The target is an RNA polymerase sigma-70 region 4 domain-containing protein from an unclassified Synechococcus.

Target sequence: MASLGEPAHACAEDEQLDWLKSVLHQLEGMTGMVLQAHLIEGQSLKDLAQAMNCSRSSLRRHLHEGLSTLREWARRDGLIHVQTR

Starting nanobody, numbered sequentially along the chain: QVQLVESGGGPVEAGGSLRLSCAASGRTDDIQLIAWFRQAPGKEREFLSVLLWELGLTSIADSVKGRFTMSRDPAKITVYLQMNGLKPEDTAVYYCAASRTGGLSAARRPEAYDDWGQGTQVTVSS

Computed backbone of the complex, before any changes:
């Protein structure tokens, strides 16, 4: 019979983090890289701008666009409920 | 700096429920993570849950999964910890913490958090 004693996959609250990790790889290009580095790894936009040799305002734009997309996907997938009013 | 104020603690009988609140004020624009920790006498601070503010997503420690739930009020910088099925071993001071720069990979470590509340005592009697 199935070995139901593997509790990590039964951890309902971790489903949101698993969802986030899964969908981050679906964001292409710079936007995906910025979100991964910032949200998962905790790199500041200042440090990222230096490492990638680009402006902080460019990185903020990618972050804003990526977060907007992630909120839309989270709503679509039923993980969050944005206040409707 | 961010000021964090916990409330909602107190005595409760085993099997009971409490809802803790953490209100943030001050320079809250950059908050990326808000987390709940607890510390029982003679023990280290224990991670309970974290919320990624920008997305409203949460993660919860295995030790309290199924009993504790974290949520937020999107209209204000306030988070909640709903605690059900309380046991005497849940007796501890419960802390709220906030991080402006931490990522989810470090969220379970107290060192990732910049600002801490003073804590609220939860005492579960048998």
């Amino acid at each position: 019979m199935a070995s139901l004693g593997e509790p990590a996959h039964a951890c309902a609250e971790d489903e949101q983090l698993d969802w986030l990790k899964s969908v981050l790889h679906q964001l292409e290009g710079m936007t995906g890289m910025v979100l991964q580095a910032h949200l998962i790894e905790g790199q500041s936009l200042k440090d990222l701008a230096q490492a990638m040799n680009c402006s902080r305002s460019s990185l903020r734009r990618h972050l804003h666009e990526g977060l907007s997309t992630l909120r839309e996907w989270a709503r679509r997938d039923g993980l969050i409920h944005v206040q409707t009013r | 700096q961010v000021q964090l104020v916990e409330s909602g603690g107190g005595p409760v009988e085993a099997g009971g429920s409490l809802r803790l609140s953490c209100a943030a004020s001050g320079r809250t624009d950059d908050i990326q993570l808000i987390a709940w920790f607890r510390q029982a006498p003679g023990k280290e601070r224990e991670f309970l849950s974290v919320l990624l503010w920008e997305l409203g997503l949460t993660s919860i420690a295995d030790s309290v999964k199924g009993r504790f739930t974290m949520s937020r009020d999107p209209a204000k910088i306030t988070v909640y910890l709903q605690m059900n099925g309380l046991k005497p071993e849940d007796t501890a001071v419960y802390y709220c913490a906030a991080s402006r720069t931490g990522g989810l990979s470090a969220a379970r470590r107290p060192e990732a958090y910049d600002d801490w509340g003073q804590g609220t005592q939860v005492t579960v009697s048998s």

All structures and binding effects here are predicted by computation rather than measured in a laboratory.

## Candidate 1

Is the L55I, L57N, G103S variant predicted to bind more poorly than the parent sequence, the best design so far? Yes, far more poorly. In the parent's CDR2, L55 rests against target L67, L70 and R71, and L57 against target W19, L20 and L79. G103 in CDR3 only grazes the target. The variant has no reliable pose, and no single swap can be blamed.

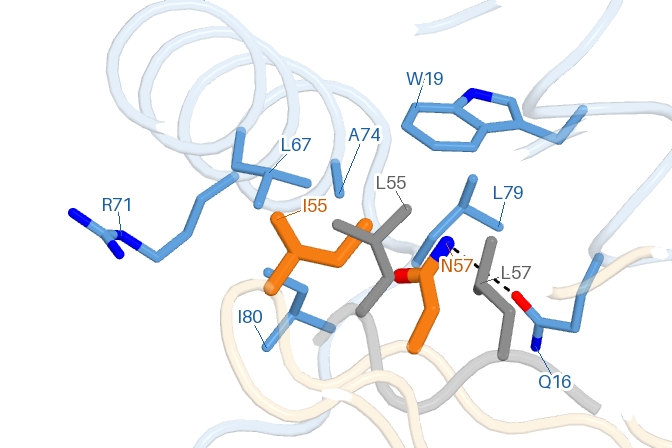
L55I and L57N near target W19, L67, R71 and L79, with old side chains gray, new ones orange and target residues blue. Only one of the repeated predictions is pictured each time, with dashes for its possible hydrogen bonds; only those that persist from model to model count as bonds in the text.

## Candidate 2

What's the predicted binding outcome of Q32L, L57R and T58I? A reduction. The pose shifts, and CDR1 position 32 loses its hydrogen bond to target H38, as does the backbone of CDR2 position 58 to target Q16. R57 touches target Q16 and W19 but leaves L20 and L79. Any of these losses could contribute.

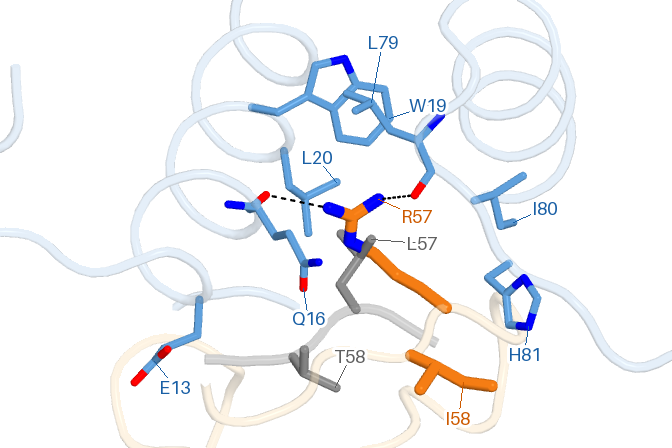
L57R and T58I near target Q16, W19, L20 and L79.

## Candidate 3

Does the L57H variant lose predicted affinity for the target? Yes, a great deal. No dependable pose emerges. Histidine's polar ring may be a poor substitute for leucine against the greasy target side chains W19, L20 and L79.

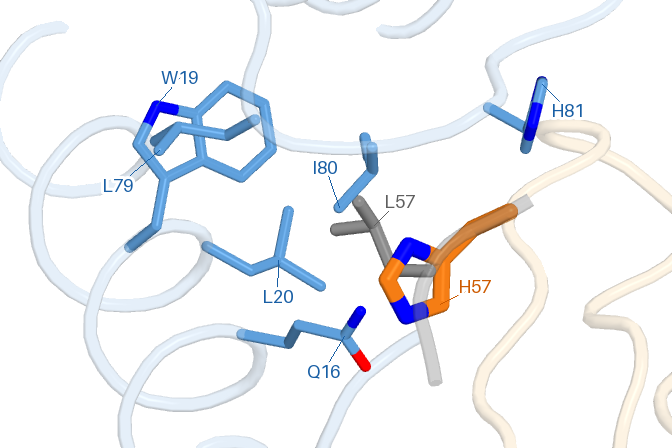
L57H near target W19, L20 and L79.

## Candidate 4

Is the L104I variant a poorer predicted binder than the parent sequence? No, a better one. This CDR3 residue keeps its backbone hydrogen bonds to target L39 and I40 and its contact with L17, and now also presses against K21 and I40. Isoleucine branches closer to the backbone, which may fit this surface more snugly. L104I is carried forward.

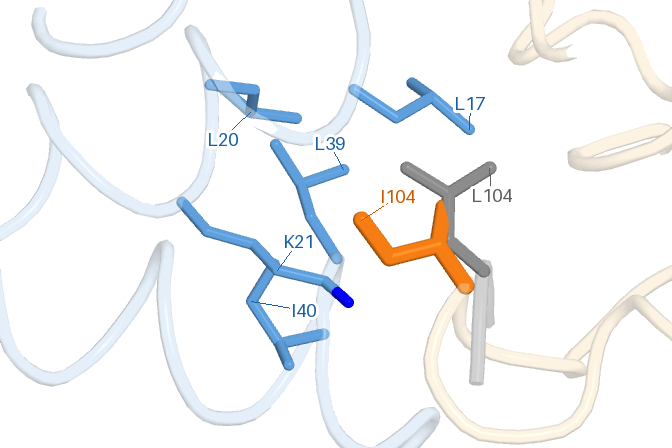
L104I beside target L17, K21, L39 and I40.

## Candidate 5

What does L57S do to predicted binding? It causes a large reduction. The parent's leucine touches target Q16, W19 and L79, while the small serine reaches only Q16. In this setting, the lost hydrophobic contact probably goes uncompensated.

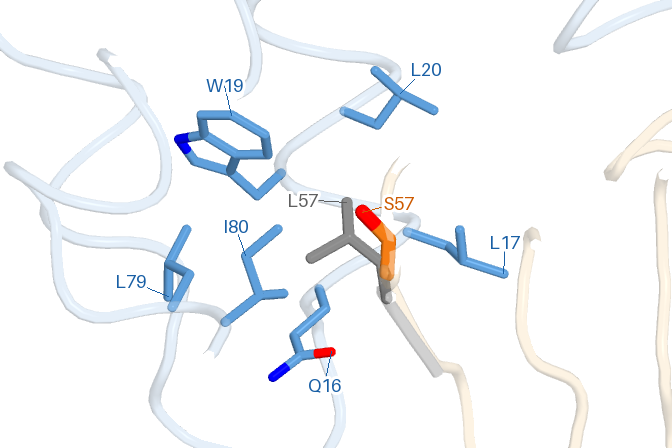
L57S near target Q16, W19 and L79.

## Candidate 6

Does the S105R variant lose affinity in the model? No, affinity is roughly preserved. In CDR3, serine's side-chain hydrogen bond to the backbone of target I40 gives way to a salt bridge with target E41, while the backbone pairing with I40 survives. The trade appears even, and the parent sequence stays.

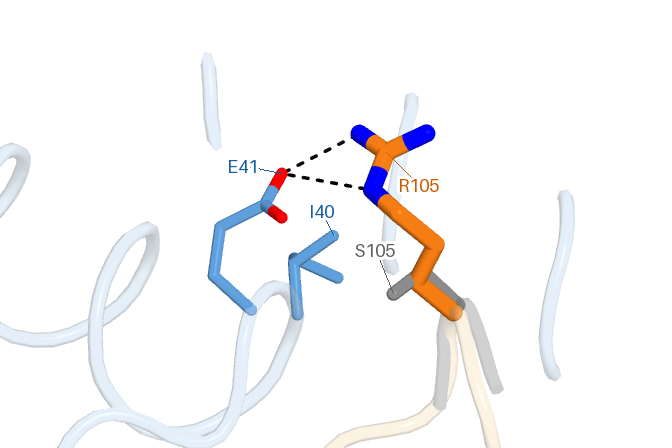
S105R beside target I40 and E41.

## Candidate 7

Is the L55V, L57S, S105R variant expected to be a poorer binder than the parent sequence? No, a better one. The pose shifts. V55 meets target W19 and L70, where leucine met L20, L67 and L70. S57 hydrogen-bonds to target Q16 and touches L79, and R105 bridges to target E41, though it lies near the like-charged K21. The binder's E54 and S59 gain hydrogen bonds to target H38 and Q16, respectively.

Alone, L57S is strongly unfavorable and S105R neutral, so context matters. The smaller valine may let the loop settle where serine is useful, but L55V is never tested alone. All three swaps are carried forward.

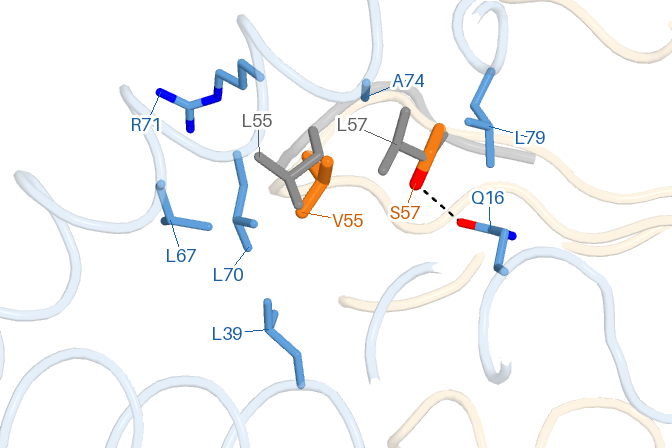
L55V and L57S near target Q16, L70 and L79, with the old binder laid onto the new pose.

## Candidate 8

What's the computed binding outcome of L52V? A large reduction. L52 in CDR2 leans on target L39, and the variant finds no reliable pose. Valine is also hydrophobic, but may be too short to maintain that contact.

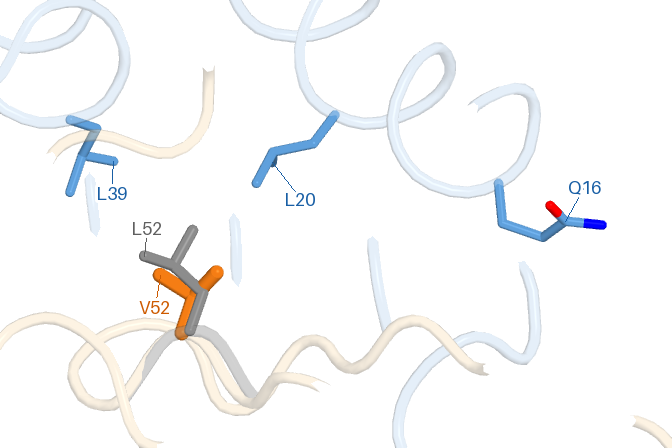
L52V near target Q16, L20 and L39.

## Candidate 9

Does the S57N variant lose predicted affinity? Yes, a large amount. Asparagine keeps the hydrogen bond to target Q16 and adds contact with W19. However, the binder's S59 loses its hydrogen bonds to target D14 and Q16, and I104 leaves target L17. The local gain seems to cost more elsewhere.

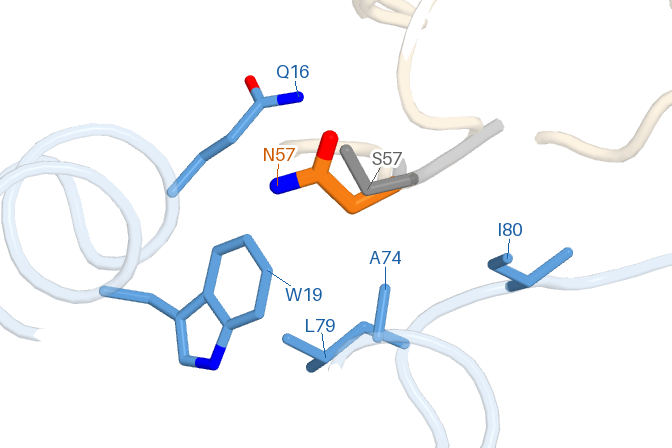
S57N beside target Q16, W19 and L79.

## Candidate 10

Is the L52E variant modelled as a poorer binder than the parent sequence? Yes, much poorer. No trustworthy pose is found. Glutamate brings a charge to the site facing hydrophobic target L39. Together with L52V, this suggests that both leucine's reach and its nonpolar character matter.

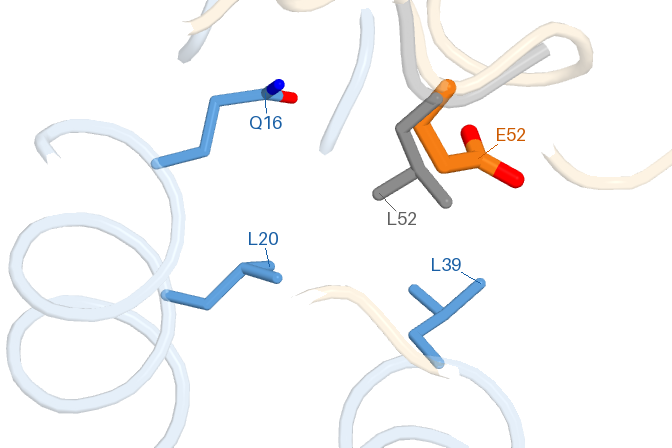
L52E near target L20 and L39, with the variant laid onto the earlier design's pose.

## Candidate 11

What's the predicted outcome of S59K, G102S and I104V? A large reduction in binding. In the parent, CDR2's S59 hydrogen-bonds to target D14 and Q16, CDR3's G102 brushes target G42, and I104 nestles against target Q16, L17, L20 and I40. Lengthening the serine or trimming the isoleucine could disturb these contacts, but the variant's pose is uncertain and the effects cannot be separated.

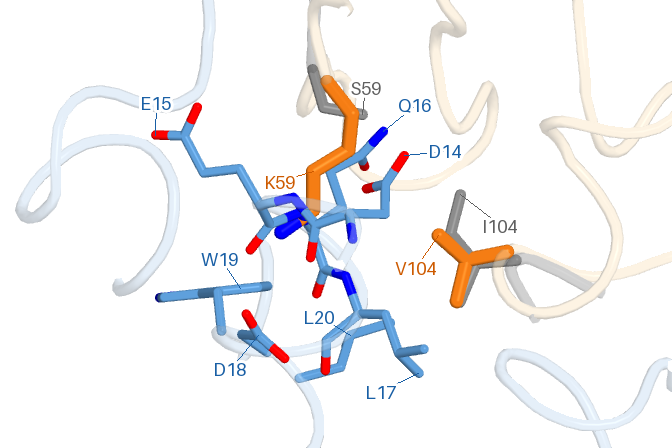
I104V and S59K near target D14, Q16, L17 and L20, with the variant laid onto the earlier design's pose.

## Candidate 12

Does the Q32A variant lose computed affinity? Yes, and heavily. The variant has no dependable pose, although Q32 in this parent only skims target H38. So light a contact does not explain the drop.

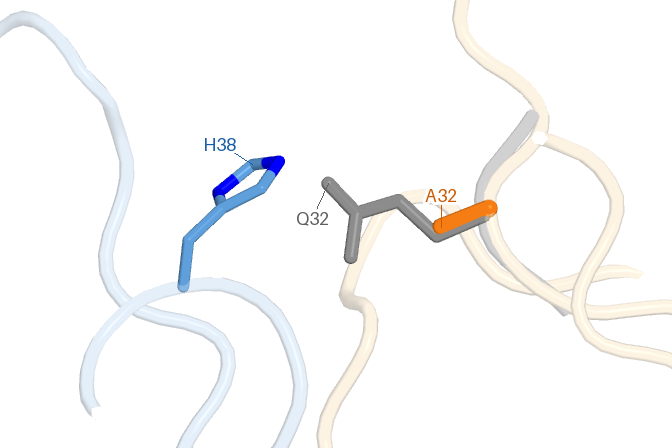
Q32A near target H38, with the variant laid onto the earlier design's pose.

## Candidate 13

Is the R109K variant a poorer predicted binder than the parent sequence? No, an equivalent one. Neither side chain at this CDR3 position makes lasting contact with the target, and the positive charge is conserved. The parent keeps R109.

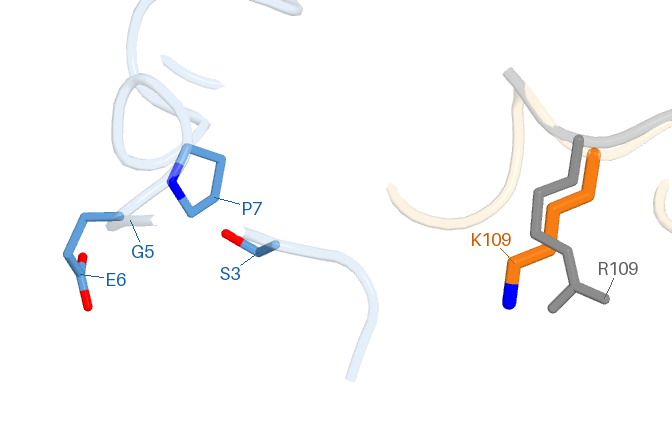
R109K with target S3, G5, E6 and P7.

## Candidate 14

What's the modelled binding outcome of Q32K? An improvement. Lysine, like glutamine, hardly touches target H38, so direct contact does not account for it. Elsewhere, the binder's E54 gains contact with target L39, I104 with D14, and R108 with A12, while S57 packs less against Q16. The effect may be indirect. Q32K is carried forward.

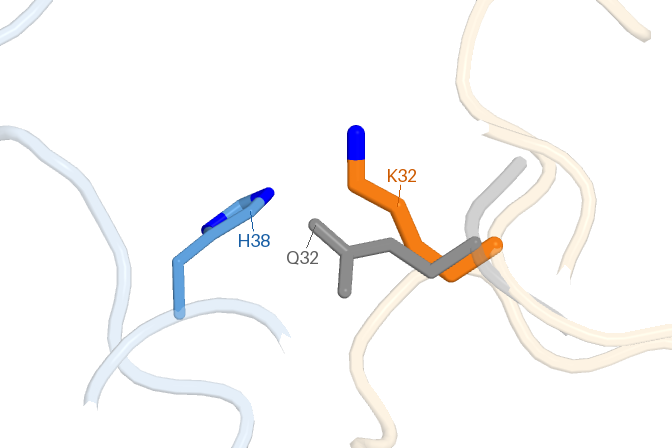
Q32K near target H38.

## Candidate 15

Does the S57L variant lose predicted affinity? Yes, affinity is lost. The restored leucine covers target Q16, W19, L20 and L79, but gives up serine's hydrogen bond to Q16. The pose shifts, the binder's V55 leaves target W19, and V50 loses its backbone hydrogen bond to Q16. The best residue at 57 appears to depend on how the loop sits.

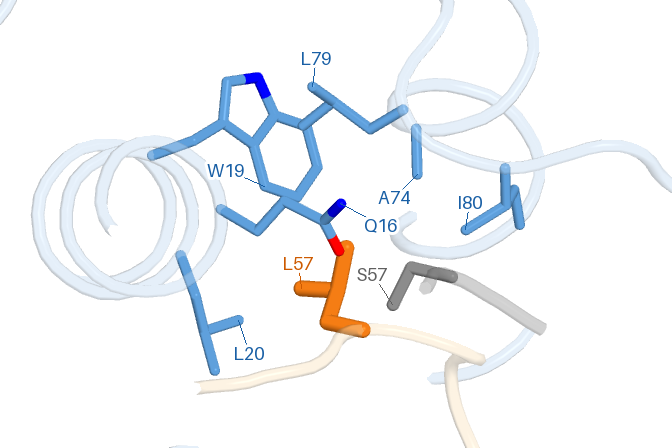
S57L beside target Q16, W19, L20 and L79.

## Candidate 16

Is the V55F variant expected to bind more poorly than the parent sequence? Yes, far more poorly. V55 tucks against target W19, L39 and L70, and phenylalanine yields no reliable pose. Its ring is suitably hydrophobic but probably too bulky.

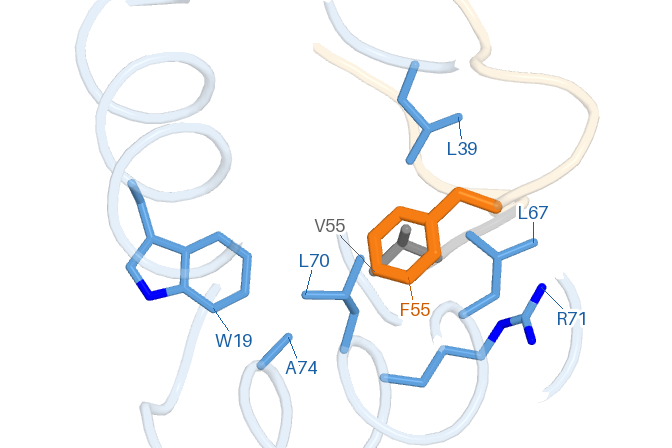
V55F near target W19, L39 and L70.

## Candidate 17

What's the predicted binding outcome of S59G? A large reduction. S59 hydrogen-bonds to target D14 and Q16 and rests against E15 and Q16. Glycine removes the hydroxyl and loosens the backbone, either of which could explain why no convincing pose is found.

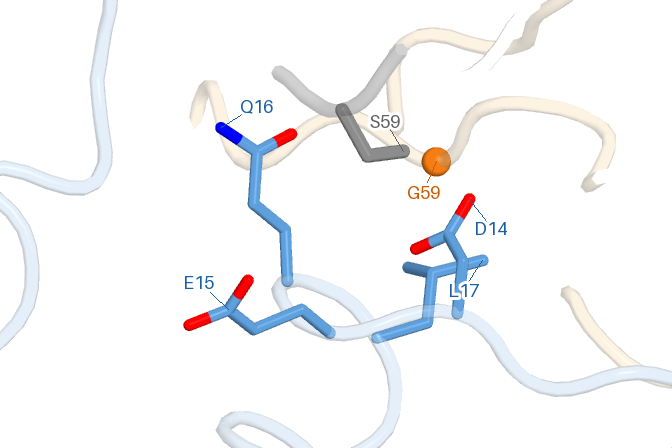
S59G near target D14, E15 and Q16.

## Candidate 18

Does the S59T variant lose affinity in the model? Yes, affinity falls. Threonine keeps the hydrogen bonds to target D14 and Q16 but loses serine's close packing. The binder's V50 also loses its backbone bond to Q16, and I104 and R108 lose contact with target D14 and A12, respectively. Even an extra methyl group seems to unsettle this site.

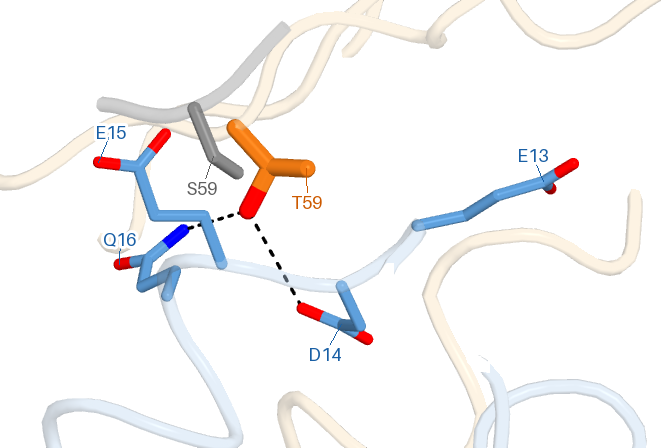
S59T beside target D14, E15 and Q16.

## Candidate 19

Is the K32Y, S59Q, R108W variant a poorer predicted binder than the parent sequence? Yes, much poorer. No reliable pose emerges. Besides changing the lightly engaged K32, it enlarges S59 and removes the charge of CDR3's R108, which lies along target A12 and the acidic E13 and D14. Their individual shares are unknown.

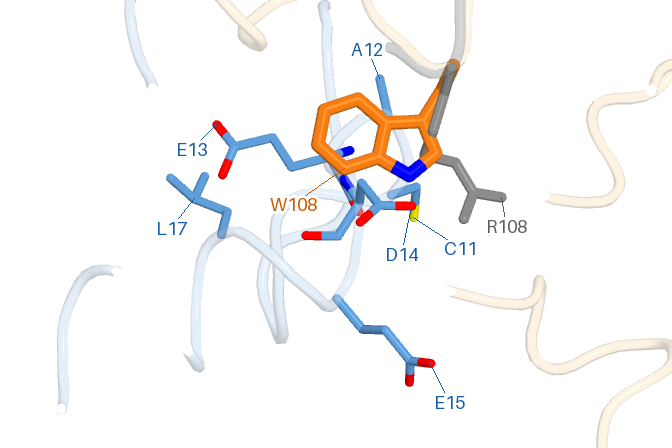
R108W near target A12, E13 and D14, with the variant laid onto the earlier design's pose.

## What this target wants

The best design is candidate 14, carrying Q32K, L55V, L57S, L104I and S105R. It is predicted to bind far better than the starting nanobody, and its modelled interface is confident.

Final sequence: QVQLVESGGGPVEAGGSLRLSCAASGRTDDIKLIAWFRQAPGKEREFLSVLLWEVGSTSIADSVKGRFTMSRDPAKITVYLQMNGLKPEDTAVYYCAASRTGGIRAARRPEAYDDWGQGTQVTVSS

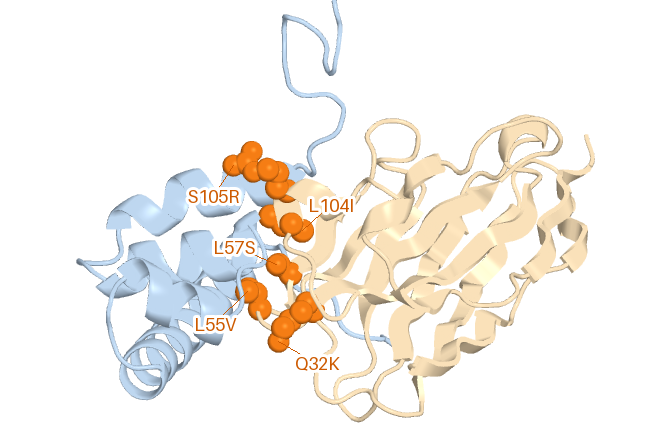
The final complex, with the target pale blue, the binder pale orange and side chains that differ from the start as orange spheres.

The predictions favor well-fitted aliphatic side chains on the target's hydrophobic surface: binder L52 against L39, V55 against W19, L39 and L70, and I104 against L17, L20 and I40. Around target D14 and Q16 they favor small hydrogen-bonding residues: serine at 59, and serine at 57 when accompanied by V55 and R105.

The backbones of binder 104 and 105 pair with target L39 and I40, while R105 and R108 face acidic target residues, though R105 alone brings no predicted gain. Binder E54 hydrogen-bonds to target H38 and R71, and framework residues meet target H81 to Q83, but these binder positions are untested. Lysine is favored at 32 for reasons the contacts leave unclear.

The predictions argue against shortening or charging 52, an aromatic ring at 55, histidine or asparagine at 57, glycine or larger residues at 59, and alanine at 32.